# Editing a minibinder against a DtxR family repressor

The target was a DtxR family iron (metal) dependent repressor from Natronococcus, possibly a single domain of that protein.

Target sequence: MTTVAMEDYLKAIYHGQQETDGRVQTSAVAAHLGVSLPSVSAMFRRLEHRGLVEHQKYRGVTLTAEGQQIAVETVRHCLLLEAYLTKFLDHPDQAAHKEADQLEHHISEKFAEQIRDALDDQ

Starting minibinder sequence: SLPEALRSPAGRRALRRHRREIRDMKRRYRVMIKKAKRQLRKAQRRLRRLLREYRAGDDTPRLRRKIAHTRATIEFHQGFIQLLKNLIANA

Predicted complex (target, then binder):
């Protein structure tokens, strides 16, 4: 149901919440993602309509429980993919993060768990 | 056919940039597929060795764990290869 763009935004909000100890402003997400303020505002409205954030115009946004679950899983998938690329495919560390960030939206939970199990078996 | 906005000089530049980005993505994914196929072949050879040991009567819990781990390794390399192939095909 969530798009790649939505997952990127949810991850950015999750990251921003760690830095601000709370609500994340449109400007912080715009700076983080390198996109315009109107684009961020439009996406926040879409995310709120889907129940993934709570938006108050002047107070920014926070993740709902569902939004946070999606963000955390996206971050976890990125970390597992990065480990797969570096440890199993001998992919250079600098490139592995970039590729993992691109691929994180496309892996299944089953594939992510297979990576984790393989890494834990070390 | 292309929308009218994409026929302008700015629109044509945007289209060329998009096509270049797709080609670059496909190239990177094909490299990763090649690497994953190499690891897949290594794991398949290892599985054949382990199965020969198993058929020769060396049926221990340790050997069974190695076989299961190797089958899992094969499965996730195959899954990753198929994921990238699908992404290339759908781009």
């Amino acid at each position: 149901m969530t798009t790649v763009a939505m997952e990127d935004y949810l991850k950015a909000i999750y990251h921003g919440q760690q830095e601000t100890d709370g609500r994340v402003q449109t400007s912080a997400v715009a700076a983080h993602l390198g996109v315009s303020l109107p684009s961020v505002s439009a996406m926040f409205r879409r995310l709120e309509h889907r129940g993934l954030v709570e938006h108050q115009k002047y107070r920014g946004v926070t993740l709902t429980a569902e939004g946070q679950q999606i963000a955390v899983e996206t971050v976890r998938h990125c970390l597992l993919l990065e480990a797969y690329l570096t440890k199993f495919l001998d992919h250079p560390d600098q490139a592995a993060h970039k590729e993992a960030d691109q691929l994180e939206h496309h892996i299944s939970e089953k594939f992510a768990e297979q990576i984790r199990d393989a890494l834990d078996d070390q | 056919s292309l929308p009218e906005a994409l026929r302008s000089p700015a629109g044509r530049r945007a289209l060329r940039r998009h096509r270049r980005e797709i080609r670059d993505m496909k190239r990177r994914y094909r490299v990763m597929i090649k690497k994953a196929k190499r690891q897949l072949r290594k794991a398949q050879r290892r599985l054949r060795r382990l199965l020969r040991e198993y058929r020769a009567g060396d049926d221990t819990p340790r050997l069974r764990r190695k076989i299961a781990h190797t089958r899992a390794t094969i499965e996730f390399h195959q899954g990753f290869i198929q994921l990238l192939k699908n992404l290339i095909a759908n781009a």

All structures and binding effects described here were predicted by computation, and none was measured.

## Round 1: K35R and L83N

Together, K35R and L83N were predicted to weaken binding greatly. In the starting design, which served as the first template, K35 on the binder's second helix lay against target L89 and hydrogen-bonded to target H91. L83, on its third helix, rested on target H106. The variant could not be placed reliably on the target. Arginine has a bulkier tip than lysine, and asparagine makes a greasy position polar, so either edit could have been responsible.

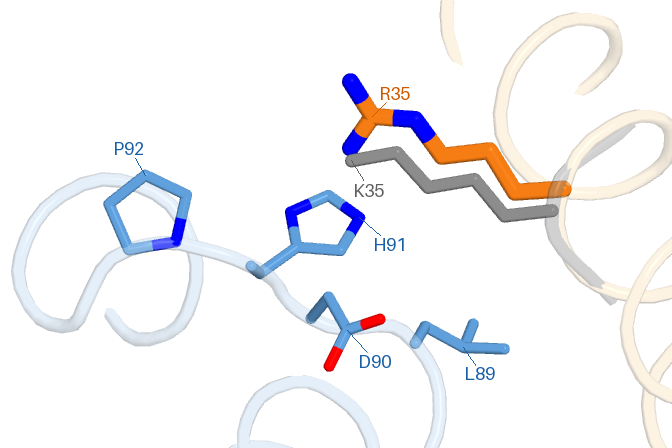
K35R is shown near target L89, D90, H91 and P92, with the old side chain in gray, the new one in orange and target residues in blue. Each close-up shows one of several predicted models, with close polar atoms joined by dashes; a bond that most other predictions lack is treated as absent in the text.

## Round 2: F80M

With F80M, predicted affinity was lower. F80, on the binder's third helix, had filled a hydrophobic patch made of target Y84, L85, L89, L103 and F111. Methionine is also nonpolar, but it is slimmer and more flexible, and the variant's position on the target was uncertain. This template probably relied on the broad ring to cover the patch.

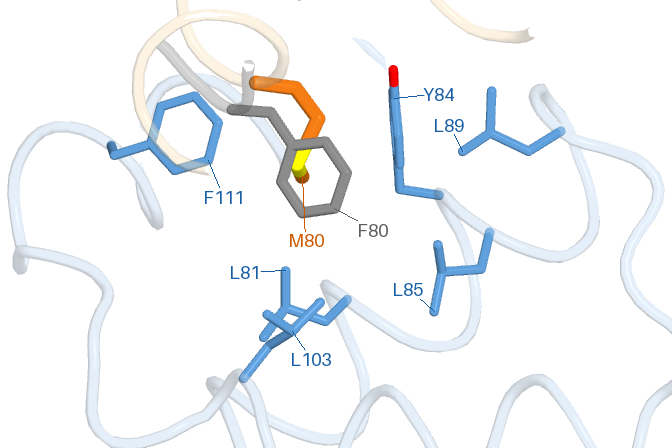
F80M is shown among target L81, Y84, L85, L89, L103 and F111.

## Round 3: F80L

F80L was predicted to be very harmful. No dependable model of the complex emerged. Leucine kept the position hydrophobic, but its shorter, branched side chain may have been unable to span the patch from target Y84 to L103 as phenylalanine had.

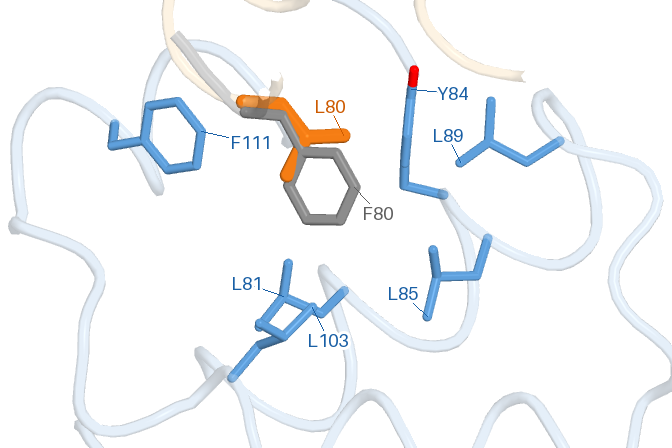
F80L is shown with target L81, Y84, L85, L89, L103 and F111.

## Round 4: F80Y and L84F

The variant carrying F80Y and L84F was predicted to bind far more weakly. Binder F80 and L84, one helical turn apart, had both touched target L103. The edits added a hydroxyl at one site and a bulky ring at the other, and the resulting binding geometry was unclear. Crowding or an unpartnered polar group might explain the loss, but the two effects could not be separated.

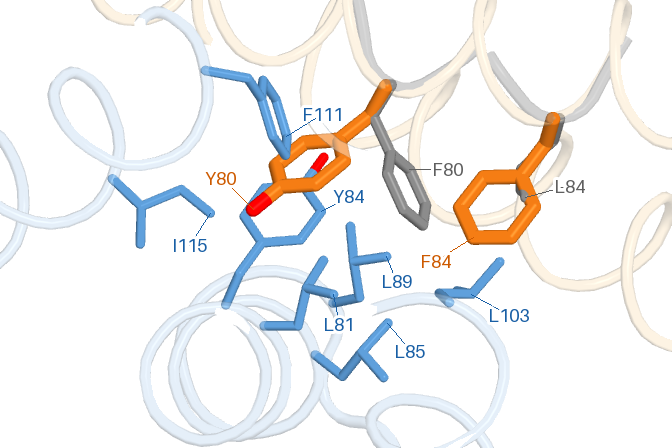
F80Y and L84F are laid onto the earlier design's pose, near target Y84, L85, L89, L103 and F111.

## Round 5: A36Y

A36Y was predicted to weaken binding severely. A36, on the binder's second helix, had only grazed target Y84 and L89. A lightly touching alanine can mark either spare room or a spot where the backbones come close. The tyrosine variant had no trustworthy placement, which suggested there was little room for a ring.

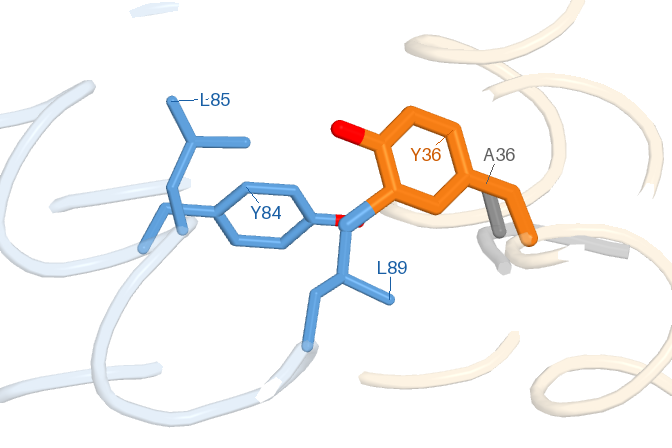
A36Y is shown beside target Y84, L85 and L89.

## Round 6: F76W

Predicted affinity fell with F76W. F76, on the binder's third helix, had nestled among target Y84, F88, F111, Q114, I115 and A118. Tryptophan preserved the aromatic character, yet left the arrangement of the complex in doubt. Its larger double ring may have overfilled the site.

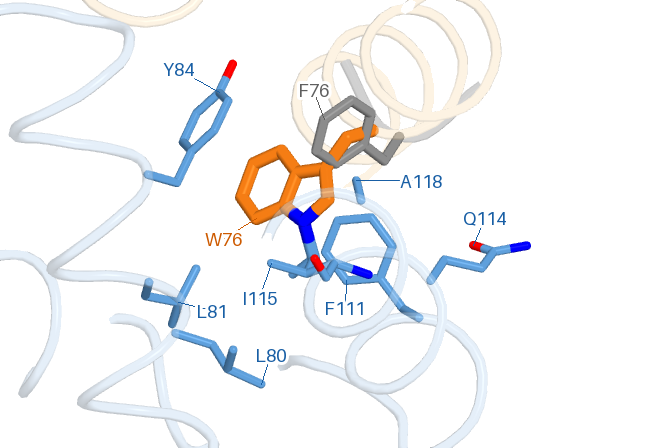
F76W is shown with target Y84, F111, Q114, I115 and A118.

## Round 7: R28K

R28K was predicted to make binding much weaker. R28, on the binder's second helix, had lain against target E99 and formed a salt bridge with it. Lysine kept the charge, but the variant did not settle convincingly on the target. Arginine reaches farther and can offer a carboxylate paired hydrogen bonds, so its shape probably mattered as well as its charge.

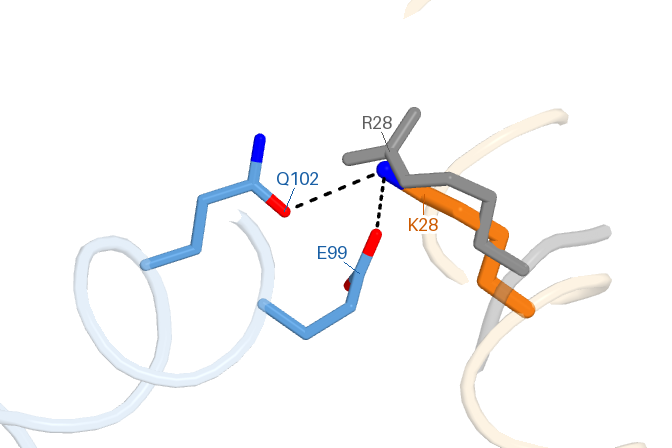
R28K is shown next to target E99 and Q102.

## Round 8: Y29F

Y29F was predicted to strengthen binding. Y29, on the binder's second helix, had packed against target L103. Phenylalanine kept that contact and also reached target Q102, as did binder M25, although binder Q39 lost its hydrogen bond to the backbone of target F88. Removing the hydroxyl may have let the ring sit more comfortably against nonpolar surface. This variant became the template.

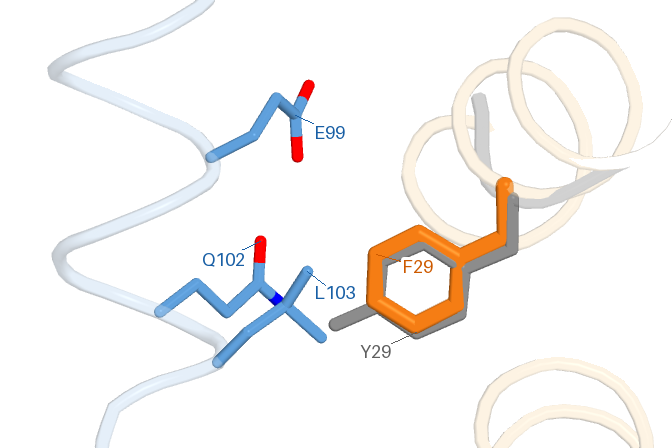
Y29F is shown with target E99, Q102 and L103.

## Round 9: L83F

On the new template, L83F was predicted to be very harmful. Binder L83 had leaned on H106, in a loop of the target. An aromatic ring can pack well against histidine, but this variant yielded no credible bound structure. With its neighbors as they stood, the binder's third helix may have been unable to accommodate the extra bulk.

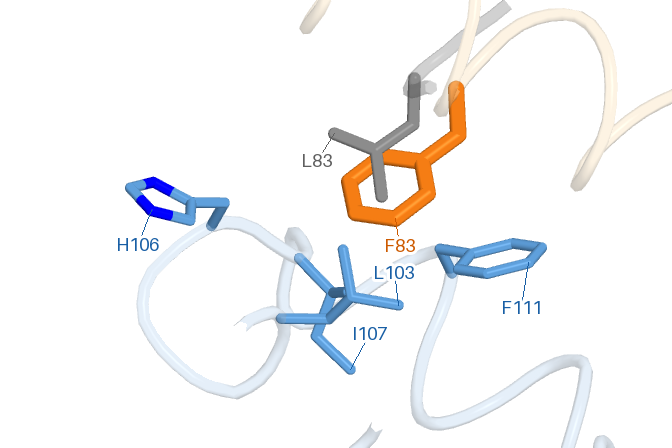
L83F is shown near target L103, H106, I107 and F111.

## Round 10: F76K

Predicted affinity was far lower with F76K. In this template, binder F76 had contacted target Y84, F88, F111, Q114 and A118, a largely nonpolar group. The lysine variant could not be positioned with any certainty. Bringing a charge into such surroundings probably meant shedding water with little compensation.

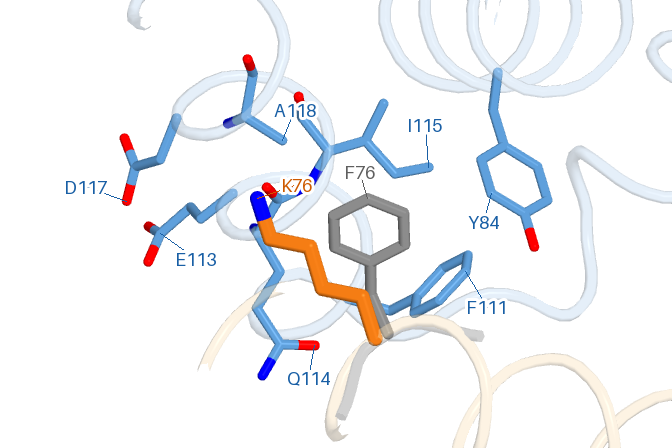
F76K is laid onto the earlier design's pose, near target Y84, F111, Q114, I115, D117 and A118.

## Round 11: F80M

F80M, this time alongside Y29F, was predicted to weaken binding greatly. Binder F80 had still covered target Y84, L85, L89, L103 and F111, and replacing it again left the complex poorly defined. The edit at binder position 29 had apparently done nothing to relieve the dependence on this ring.

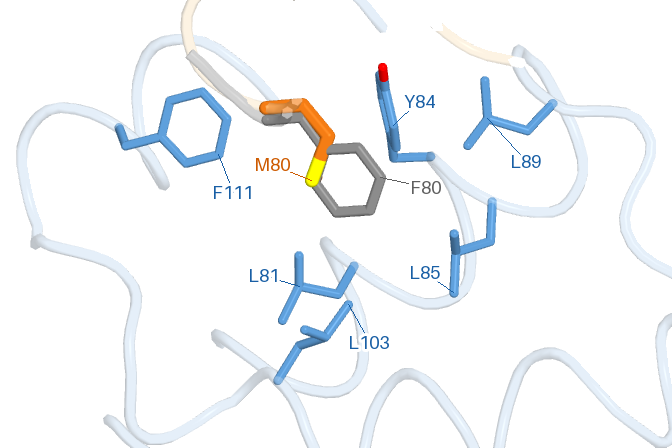
F80M is shown against target L81, Y84, L85, L89, L103 and F111.

## Round 12: E75D

E75D was predicted to be harmless, leaving affinity about the same. E75, on the binder's third helix, had hydrogen-bonded to target Q114, and aspartate did so too. The bond seemed to tolerate a shorter side chain with the same acidic group. With no clear gain, the template kept E75.

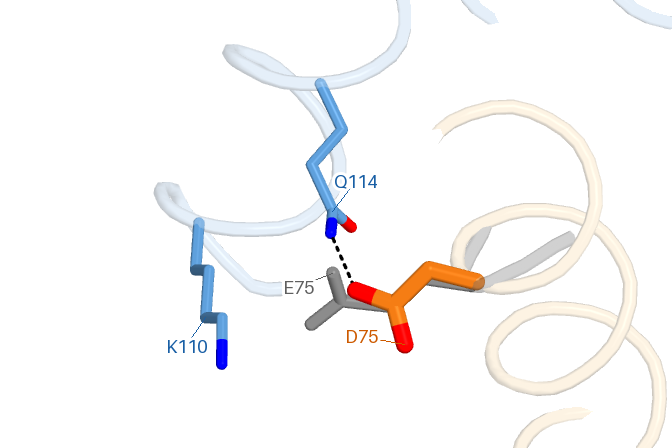
E75D is shown with target K110 and Q114.

## Round 13: F80Y

With F80Y alone, the binder was predicted to bind much more weakly. The only addition was a hydroxyl on the ring that had faced target Y84, L85, L89, L103 and F111, yet no reliable placement remained. The patch probably offered that group neither space nor a hydrogen-bonding partner. This suggested that F80Y could have accounted for the loss in round 4, though it did not clear L84F.

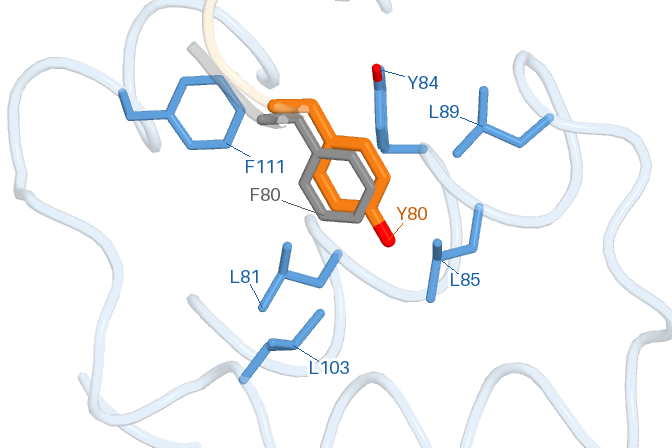
F80Y is shown among target L81, Y84, L85, L89, L103 and F111.

## Round 14: A36E and Q39E

The pair A36E and Q39E was predicted to lower affinity sharply. In the template, both binder residues had touched target L89 from the second helix. How the variant would sit on the target was unresolved. Negative charges beside a leucine were a plausible liability, as was the added size at position 36, but neither edit was tested alone.

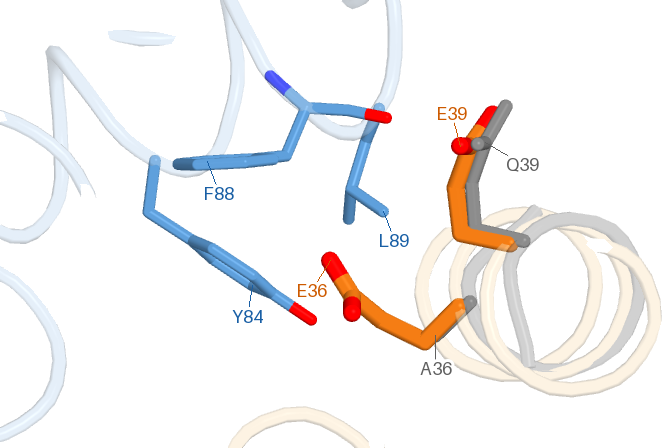
A36E and Q39E are laid onto the earlier design's pose, beside target Y84, F88 and L89.

## Round 15: F76A and L83F

Combining F76A with L83F was predicted to strengthen binding. Binder A76 gave up the ring's extensive packing and only brushed target Y84, F111, Q114, I115 and A118. Binder F83, however, extended beyond the leucine's contact with target H106 to reach L103, I107 and F111 as well.

Elsewhere, binder K35 gained packing against target L89, Q39 recovered its hydrogen bond to the backbone of target F88, and H69 formed one to the backbone of target A118. Binder M25 and F29 lost touch with target Q102, and M32 with target L85.

L83F alone had been predicted to be very harmful on this same template, so its value depended on F76A. Removing one ring may have let the helix settle in a way that suited the other. F76A was never tested by itself. Both edits entered the template.

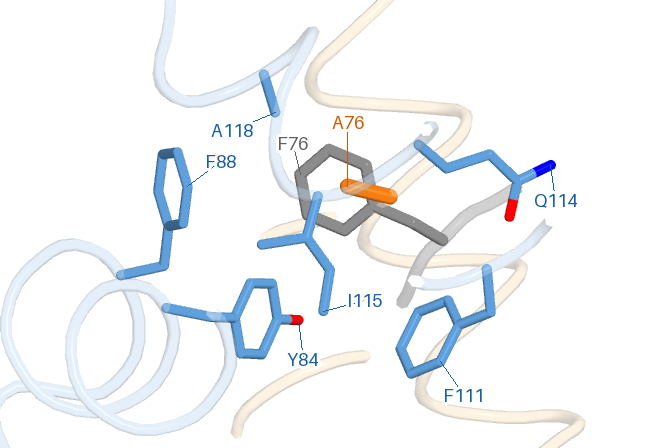
F76A is shown with target Y84, F88, F111, Q114, I115 and A118.

## Round 16: F80M

On the template containing A76 and F83, predicted affinity was higher with F80M. Binder F80 had contacted target Y84, L85, L89 and F111, whereas methionine touched only Y84 and F111. Binder M32 shifted from target H91 to E99, while binder R28 lost its packing against E99 and binder L84 its packing against target L103.

These contacts did not by themselves explain the gain. Possibly, with binder F83 now covering target L103 and F111, a flexible neighbor fitted better than another rigid ring. That would also account for the contrast with rounds 2 and 11, where F83 was absent. M80 was carried forward.

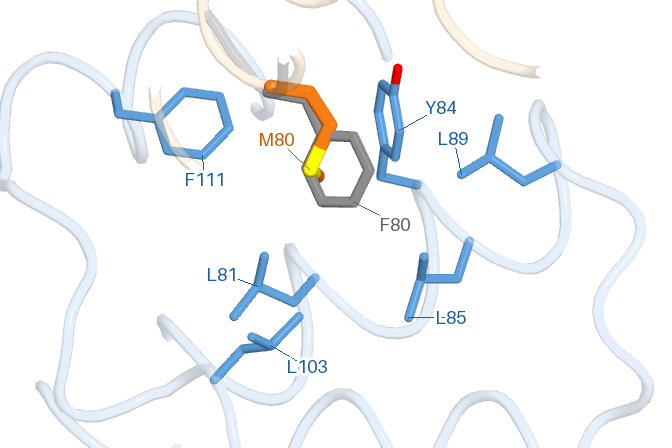
F80M is shown near target L81, Y84, L85, L89, L103 and F111.

## Round 17: T73I

T73I left predicted affinity essentially unchanged. T73, on the binder's third helix, had rested against target F88. Isoleucine kept that contact and added target A118, while binder H69 gained packing against target A118 and D121. The extra contact brought no clear predicted benefit, and the template retained T73.

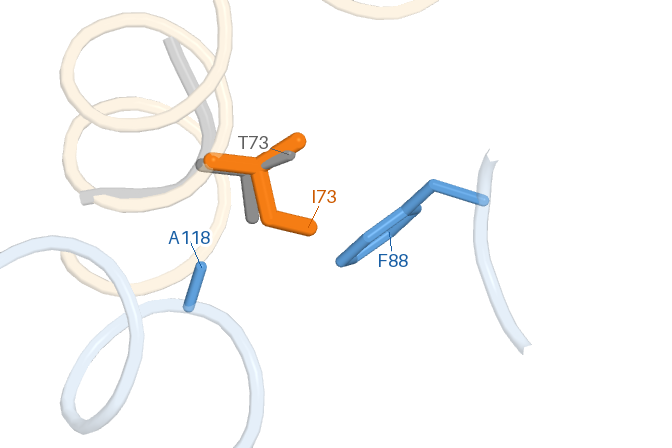
T73I is shown beside target F88 and A118.

## Round 18: A76F

Restoring the original ring with A76F was predicted to weaken binding greatly. Binder A76 had made only glancing contact with target Y84, F111, Q114, I115 and A118, but refilling that space left no convincing model of the complex. As in round 9, phenylalanines at binder positions 76 and 83 appeared incompatible, perhaps because each required the helix to sit differently. The template kept A76.

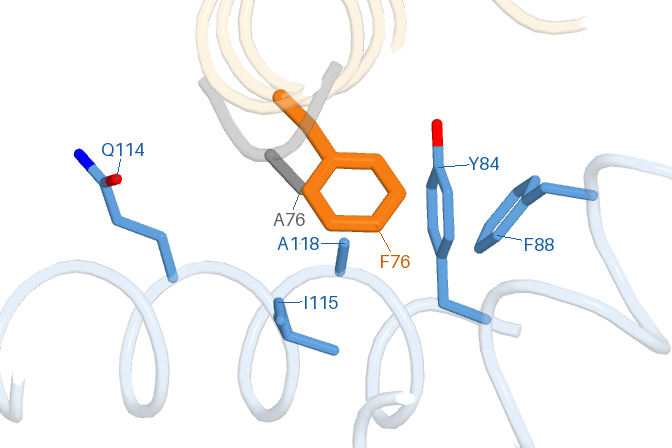
A76F is shown with target Y84, F88, Q114, I115 and A118.

## The final design

The best design was the one from round 16, carrying Y29F, F76A, F80M and L83F. It was predicted to bind far more tightly than the starting design, and its interface was modelled with confidence.

Final sequence: SLPEALRSPAGRRALRRHRREIRDMKRRFRVMIKKAKRQLRKAQRRLRRLLREYRAGDDTPRLRRKIAHTRATIEAHQGMIQFLKNLIANA

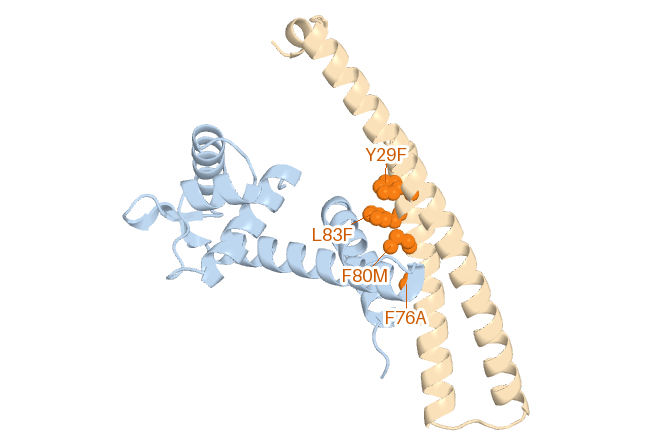
The whole final complex is shown with the target in pale blue, the binder in pale orange and the side chains that differ from the start as orange spheres.

## What this target wants from a binder

The predictions favored a hydrophobic center on the binder's third helix, with its bulk carefully distributed. The best arrangement placed an aromatic ring at binder position 83 against target L103, H106, I107 and F111, a flexible methionine at 80 against target Y84 and F111, and a small alanine at 76. These choices were interdependent: phenylalanine at 83 was favored only with alanine at 76, and methionine at 80 only once both were present.

On the binder's second helix, the predictions preferred phenylalanine to tyrosine at 29, beside target L103, and arginine to lysine at 28, opposite target E99. In the final model, R28 formed that salt bridge and also hydrogen-bonded to target Q102.

Other binder residues supported the modelled interface without being tested individually. M32 packed against target L89 and E99, and L87 against target H106. H77 hydrogen-bonded to target Y84, while K35, Q39 and H69 bonded to the target's backbone at L89, at F88, and at A118 and D120, respectively. Binder positions 73 and 75 tolerated the conservative or modest changes tried there.

The predictions argued against phenylalanines at both 76 and 83 of the binder and, in the templates tested, against tryptophan or lysine at 76, leucine or tyrosine at 80, and a bulky ring at 36. Paired acidic residues at 36 and 39, near target L89, were also disfavored, as was K35R combined with L83N. Overall, the predictions favored nonpolar side chains whose sizes suited one another over simply adding bulk or contacts.